Substitutions in an antibody Fv modelled against a gammaproteobacterial lipoprotein

The starting design was an antibody Fv, made up of a VH and a VL domain, with no reliably predicted position on its target, a lipoprotein from Gammaproteobacteria. All structures and binding changes described here came from computation, and none was observed experimentally.

Target sequence: MIAKWTAALLMGALAWGSCTAQAEEARPPVADKVVAYQGQQGLKVWTLRIGEAAAGEALLQVEGLDHDWDRLIHKVKVEKSARDSRYSTELNGSKYVILIVRDGWGELYLPGEQQTRQVAYSESLSSAGEPQAFLTDYLEQK

Starting design: VH: QVQLLESGAVLARPGTSVKISCKASGFTSTSLNIHWVKQRPGQGLEWIGGNIPDKGKIMYDPKFQGRVTITADTSTSTVFMELSSLRSEDTAVYYCARLSRSDPDYWGQGTLVTVSS VL: DIQMTQSPSSLSASVGDRVTITCKASQDIRKPLSWYQQKPEKAPKSLIYYAFALRDGVPSRFSGSGSGTDYTLTISSLQPEDFATYYCLQMDSDGATFGGGTKVEIK

Modelled complex:
Amino acid sequence: MIAKWTAALLMGALAWGSCTAQAEEARPPVADKVVAYQGQQGLKVWTLRIGEAAAGEALLQVEGLDHDWDRLIHKVKVEKSARDSRYSTELNGSKYVILIVRDGWGELYLPGEQQTRQVAYSESLSSAGEPQAFLTDYLEQK
Amino acid sequence: QVQLLESGAVLARPGTSVKISCKASGFTSTSLNIHWVKQRPGQGLEWIGGNIPDKGKIMYDPKFQGRVTITADTSTSTVFMELSSLRSEDTAVYYCARLSRSDPDYWGQGTLVTVSS
Amino acid sequence: DIQMTQSPSSLSASVGDRVTITCKASQDIRKPLSWYQQKPEKAPKSLIYYAFALRDGVPSRFSGSGSGTDYTLTISSLQPEDFATYYCLQMDSDGATFGGGTKVEIK
């Protein structure tokens, strides 16, 4: 588990060429448990609620892709309704919904892909997740 | 070690009752979402019933309604299934299975109930 | 309430064959179904949940697909340890129904 988070941070460092180096964020509190999902062919989605509950914020990372977002950790907004939970970030200045989950199963939306990818809650992946390490990897991603 | 341990085999007469236990150990959740499944010799799996948290009550397959009672003792992490008015077709292996968020993921070893005169 | 029609009830196959097993629900099911493997005198083993998701330790030769009423379990290259009986399960807040089972035998 720890190696996966560290590897994601290293991939983020390779994308460092951005001229908008981010200011270091304060270290927010994190939820006690990572909530993780599996997809087909080794796809994994990791989520962790961060900050105050009312802020509706989380970290989200997708792993096991041949895609620019592989192992990149996103800070997302979480919007919960009676039907589902929607995780969104900004892409090119606009809201982009990355993940929609209902009752522990859902769909992942990747830029440039026409078909969504199905994902399902995994108790074993969730239990293996380490919240503080996940946050650390995000904060060190530059 | 995570496991579900069922009580031992039972030999019973028609018209009597049997009560089978399923003890959960090693789980981090305190939820006793245990379901019971019947399998006659050489036959398929049949759902009997179980605790459905969203409903706040135990649900039963209509085939078993009125003859089956599922109860729980949370202090011992044990779920029970009692089957009454036993018949020869109740001769079967009875499994307990833990329901996770997704579906049953852990199964007991099965309890053989033999109903004969 | 919901009936699950699993087919075939049995099949004979050789090691290396591609095997396909289907389950059809009598109506749309709201939660994608799951698949179980059972060997003689053993408890069922969970293979797949939410129609496609493999349980830990399940070999990648197993795959699942489907939605609505029609669901499929596929074994891409049958191995000796795969000779067993397979069951689909529909389970939701109203109850649960197993398919009738598919016995996979050595040809």

Residues were numbered sequentially along each chain, not by an antibody convention. Each round was built on and compared with the template, the best design up to that point.

Round 1 changed VH Ser29 to Leu and Leu32 to Lys in CDR-H1, and VH Arg101 to Leu in CDR-H3. Without a settled pose, the old residues had no assignable contacts. Grafting these substitutions onto the starting design improved its predicted grip, and the variant became the template. VH Leu101 packed against target Tyr121, while Leu29 and Lys32 made no consistent contact. A leucine may suit that aromatic ring better than a charged arginine, although no substitution was tested alone.

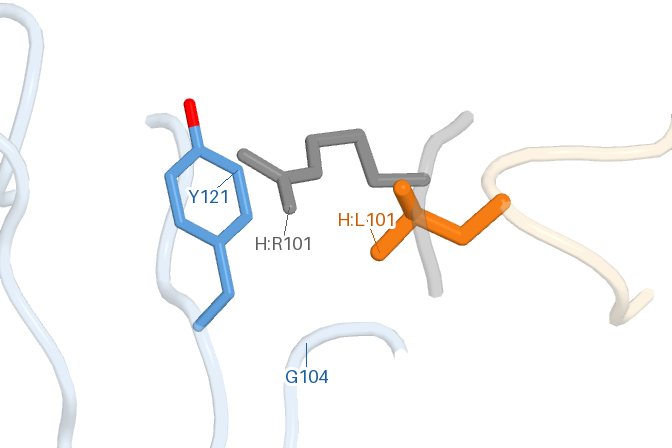
VH Arg101 to Leu near target Gly104 and Tyr121, with the old side chain gray, the new one orange and target residues blue. Here and below, any dashes link polar atoms that lie close in one sampled model; some don't hold up in repeat predictions, and the text doesn't count them.

Round 2 changed VL Tyr50 to Lys, Phe52 to Trp and Asp56 to Thr, all in CDR-L2. Tyr50 had hydrogen-bonded to the backbone of target Asp103 and rested on Gly104, Trp105 and Ala120. Phe52 had covered target Gly39, Gln40 and Gln118 through Ala120, and Asp56 had hydrogen-bonded to Ser124. With these installed, the Fv was predicted to be a far inferior binder and could no longer be placed reliably. Adding charge and bulk against closely packed strands may have spoiled the fit.

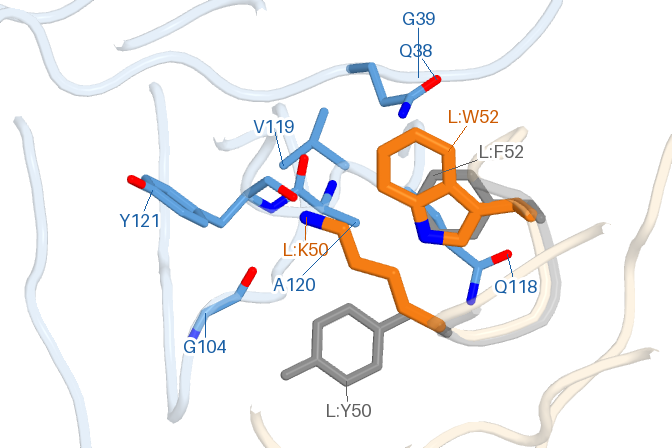
VL Phe52 to Trp and Tyr50 to Lys, superposed on the template pose, near target Gln38, Gly39, Gly104 and Gln118 through Tyr121.

Round 3 changed VH Leu101 to Ile, VL Pro32 to Phe and VL Asp56 to His. The old residues had contacted target Tyr121, Trp105 and Ser124, respectively. Predicted affinity fell sharply, and no dependable pose remained. Three contacting positions changed shape at once, so the loss could not be assigned to any one.

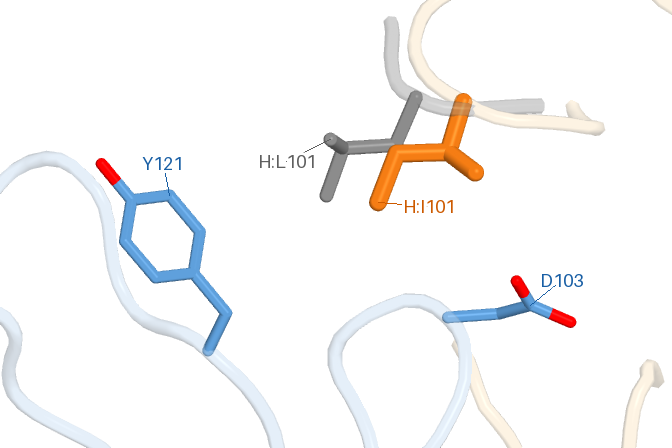
VH Leu101 to Ile, superposed on the template pose, near target Asp103 and Tyr121.

Round 4 changed VL Tyr49 to Pro. This framework tyrosine, just before CDR-L2, had packed on target Ala120 and hydrogen-bonded to Gln38 and the backbone of Tyr121. The substitution was evaluated for its predicted effect on binding, and the call was strongly unfavorable. The pose became uncertain. Proline lacks the reach and hydroxyl that linked two target strands, and it may also have distorted the VL backbone.

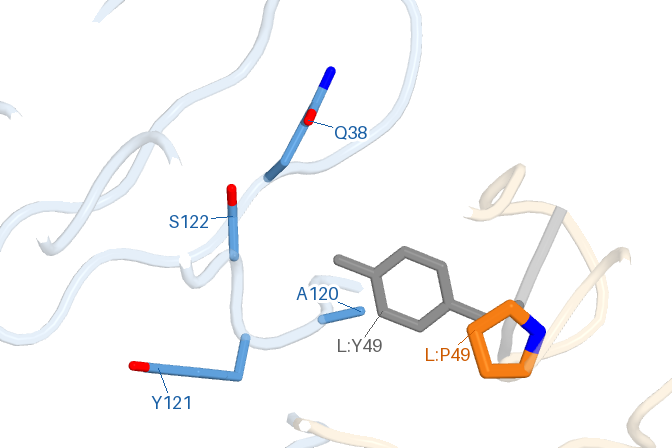
VL Tyr49 to Pro near target Gln38, Ala120, Tyr121 and Ser122.

Round 5 changed VL Lys31 to His in CDR-L1, where the lysine had no persistent target contact. Modelled recognition of the target was essentially intact, and the template was kept. The histidine also stayed clear of the target, which probably explained the lack of effect.

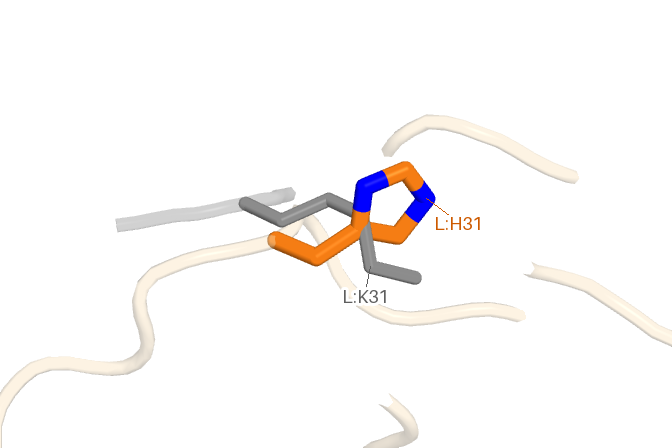
VL Lys31 to His, with no target residue near enough to be shown.

Round 6 changed VH Ser31 to Asp, at a CDR-H1 position that had not engaged the target. Adding it to the template tightened the predicted grip, and it was carried forward. Asp31 made no steady contact itself, but VH Arg98 gained a salt bridge to Glu123 on a target helix. The benefit therefore appeared indirect, perhaps arising from a small shift in the VH loops.

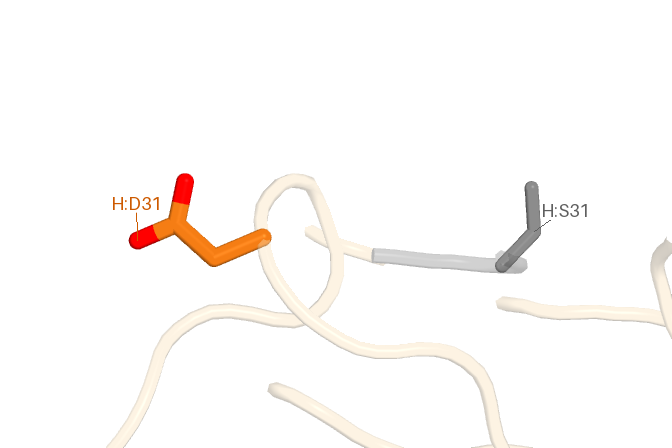
VH Ser31 to Asp, with the earlier binder superposed on the new pose and no target residue near enough to be shown.

Round 7 changed VL Pro32 to Ile, Tyr49 to Trp and Tyr50 to Leu. Pro32 had touched target Trp105, Tyr49 had linked Gln38 with Ala120 and Tyr121, and Tyr50 had spanned Asp103 through Trp105 and Ala120. The resulting Fv was expected to be a much poorer binder, and it lacked a defined pose. Loss of the Tyr49 hydroxyl was a plausible cause, though the other substitutions could have contributed.

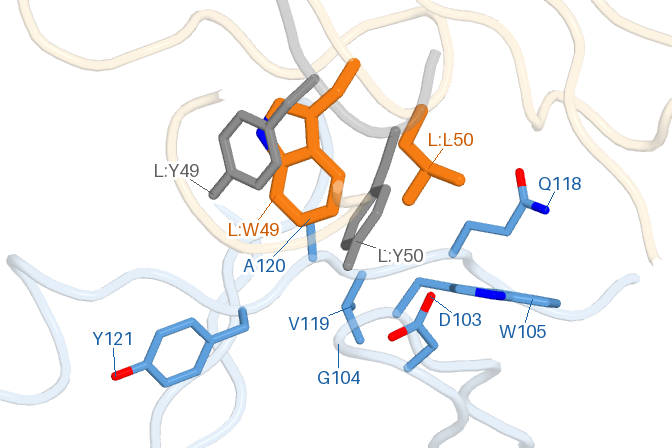
VL Tyr49 to Trp and Tyr50 to Leu near target Asp103 through Trp105 and Gln118 through Tyr121.

Round 8 changed VL Lys31 to His, Pro32 to Asn and Tyr50 to Met. Lys31 had been free of contacts, while Pro32 and Tyr50 had both packed on target Trp105, with Tyr50 also reaching Asp103, Gly104 and Ala120. Predicted affinity went up, and this variant became the template. Met50 packed on Trp105 and Ala120 without the hydrogen bond to Asp103, and Asn32 made no lasting contact. VL His31 and Phe52 now also lay against Trp105. Since His31 alone had been neutral, its neighbors' substitutions probably let the loops settle differently around the indole ring.

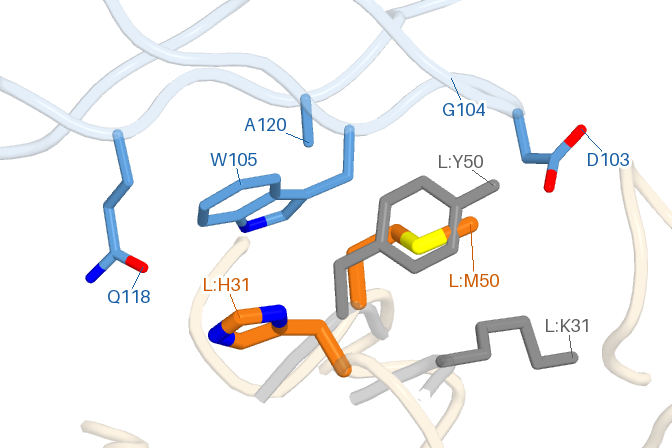
VL Tyr50 to Met and Lys31 to His near target Asp103, Gly104, Trp105, Gln118 and Ala120.

Round 9 changed VL Met50 to Tyr, reverting the residue that packed on target Trp105 and Ala120. The computed effect on binding was strongly unfavorable, and Met50 was retained. Tyr50 recovered its former contacts, including the Asp103 hydrogen bond, and VL His31 gained a hydrogen bond to target Gln118. However, VL Tyr49 lost its packing on Ala120, and VL Phe52 came away from Gly39 and Gln40. Alongside His31 and Asn32, flexible methionine apparently let its neighbors seat better than a rigid ring did, which outweighed the added hydrogen bonds.

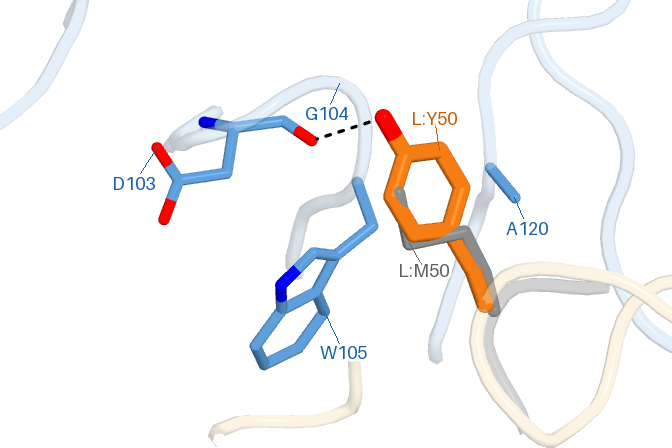
VL Met50 to Tyr near target Asp103, Gly104, Trp105 and Ala120.

Round 10 changed VL His31 to Trp, Tyr49 to Met and Phe52 to Tyr. His31 had rested on target Trp105, Tyr49 had bound Gln38, Ala120 and Tyr121, and Phe52 had covered Gly39, Gln40, Trp105 and Gln118 through Ala120. Predicted recognition was far poorer, with no reliable placement. Methionine could not replace the tyrosine's side-chain hydrogen bonding, and the two enlarged aromatics may have crowded the interface.

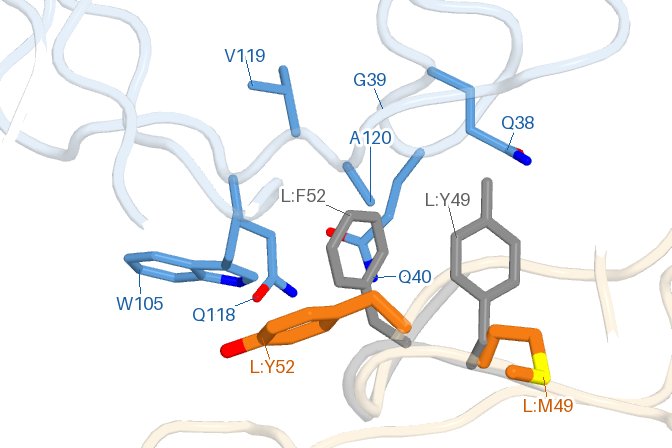
VL Phe52 to Tyr and Tyr49 to Met, superposed on the template pose, near target Gln38 through Gln40, Trp105 and Gln118 through Ala120.

Round 11 changed VH Ile34 to Val in CDR-H1, VH Ile58 to Met in CDR-H2 and VL Met91 to Leu in CDR-L3. None had been in steady contact with the target. Grafting them onto the template left its predicted grip about the same, and they were not adopted. The new residues also made no contact, consistent with conservative exchanges outside the interface.

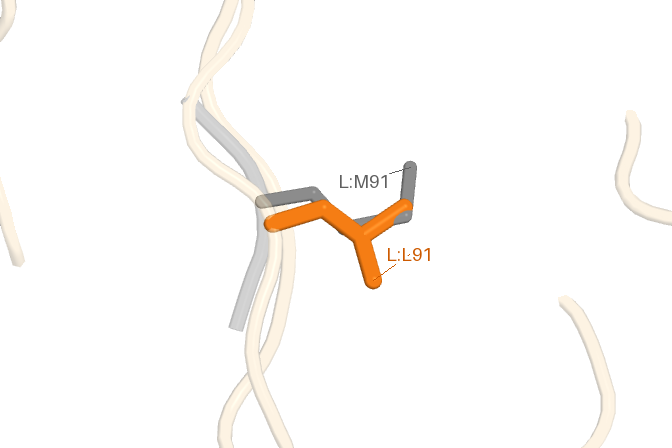
VL Met91 to Leu, with no target residue near enough to be shown.

Round 12 changed VH Lys32 to His, VL His31 to Leu and VL Tyr49 to Leu. In this template, Lys32 formed a salt bridge with target Glu123, His31 packed on Trp105, and Tyr49 held Gln38, Ala120 and Tyr121. With these installed, the Fv was modelled as a markedly inferior binder whose position was unresolved. Histidine is shorter than lysine and mostly uncharged, and a leucine side chain cannot hydrogen-bond, so polar anchors were probably lost from both chains.

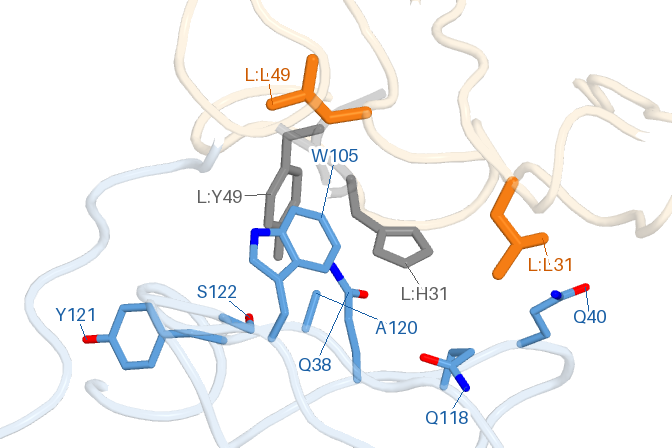
VL Tyr49 to Leu and His31 to Leu near target Gln38, Gln40, Trp105, Gln118, Ala120 and Tyr121.

Round 13 changed VL Phe52 to Met. The phenyl ring had lain across target Gly39, Gln40, Trp105 and Gln118 through Ala120. Predicted affinity went down, and Phe52 was kept. Met52 preserved most of this packing but missed Gly39, and VL Tyr49 lost contact with Ala120. A new hydrogen bond from the VL Gly64 backbone to target Gln40 did not compensate. A flat ring probably covered these strands better than a narrow chain.

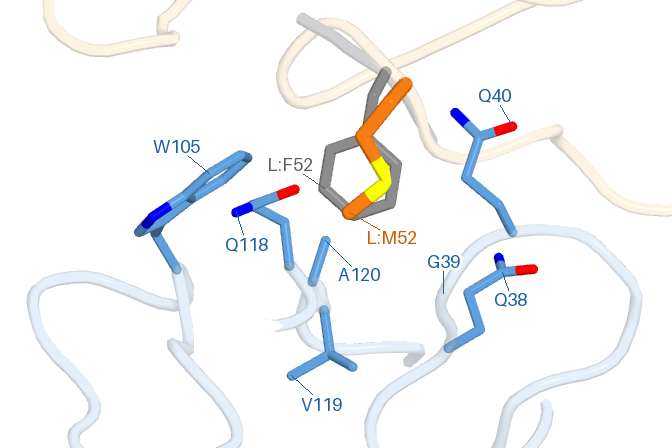
VL Phe52 to Met near target Gln38 through Gln40, Trp105 and Gln118 through Ala120.

Round 14 changed VH Ser100 to Arg, VH Leu101 to Ile and VL Tyr49 to Phe. Ser100 had only grazed target Glu123, Leu101 had packed on Tyr121, and Tyr49 had contacted Gln38, Ala120 and Tyr121. The predicted effect on binding was strongly unfavorable, and no convincing pose emerged. Phenylalanine kept the ring but lacked the hydroxyl, again suggesting a need for that group, although the bulky arginine or the altered branching of isoleucine could also have been responsible.

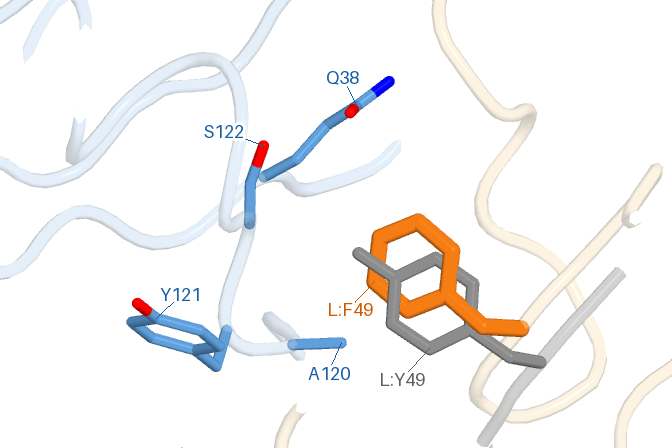
VL Tyr49 to Phe near target Gln38, Ala120, Tyr121 and Ser122.

The best design was the round 8 template, which combined VH Leu29, Asp31, Lys32 and Leu101 with VL His31, Asn32 and Met50. It was predicted to bind far better than the starting design, though its interface was modelled with only moderate confidence.

Final design: VH: QVQLLESGAVLARPGTSVKISCKASGFTLTDKNIHWVKQRPGQGLEWIGGNIPDKGKIMYDPKFQGRVTITADTSTSTVFMELSSLRSEDTAVYYCARLSLSDPDYWGQGTLVTVSS VL: DIQMTQSPSSLSASVGDRVTITCKASQDIRHNLSWYQQKPEKAPKSLIYMAFALRDGVPSRFSGSGSGTDYTLTISSLQPEDFATYYCLQMDSDGATFGGGTKVEIK

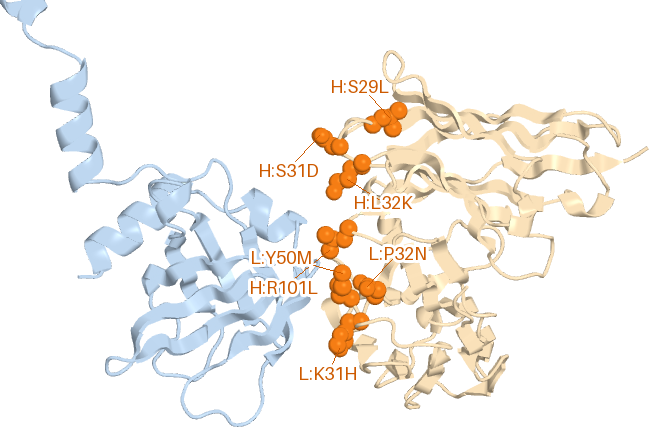
The final complex, with the target pale blue, the binder pale orange and side chains differing from the start as orange spheres.

Overall, the predictions favored a binder that covered the target strands carrying Gln38 through Gln40, Trp105 and Gln118 through Tyr121, chiefly through CDR-L2 and the adjoining framework. The preferred residues were a hydrogen-bonding tyrosine at VL 49, a flexible methionine at VL 50 and a flat phenylalanine at VL 52, with VL His31 against Trp105. VL Ala53 and the Leu54 backbone added contacts to Gln38, and nonpolar VH Leu101 met Tyr121. On the target helix, positively charged VH Lys32 paired with Glu123, and VL Asp56 hydrogen-bonded to Ser124.

The predictions argued against restoring VL Tyr50 beside His31 and Asn32, exchanging VL Phe52 for methionine, or replacing VL Tyr49. Every variant lacking Tyr49 lost its pose, although only proline was tested alone. Larger rings at VL 52 and isoleucine at VH 101 appeared only in unfavorable combinations, so their individual effects remained uncertain. Two like-charge pairs, VH Asp105 near target Glu123 and VL Arg30 near target Arg102, persisted as possible but untested liabilities.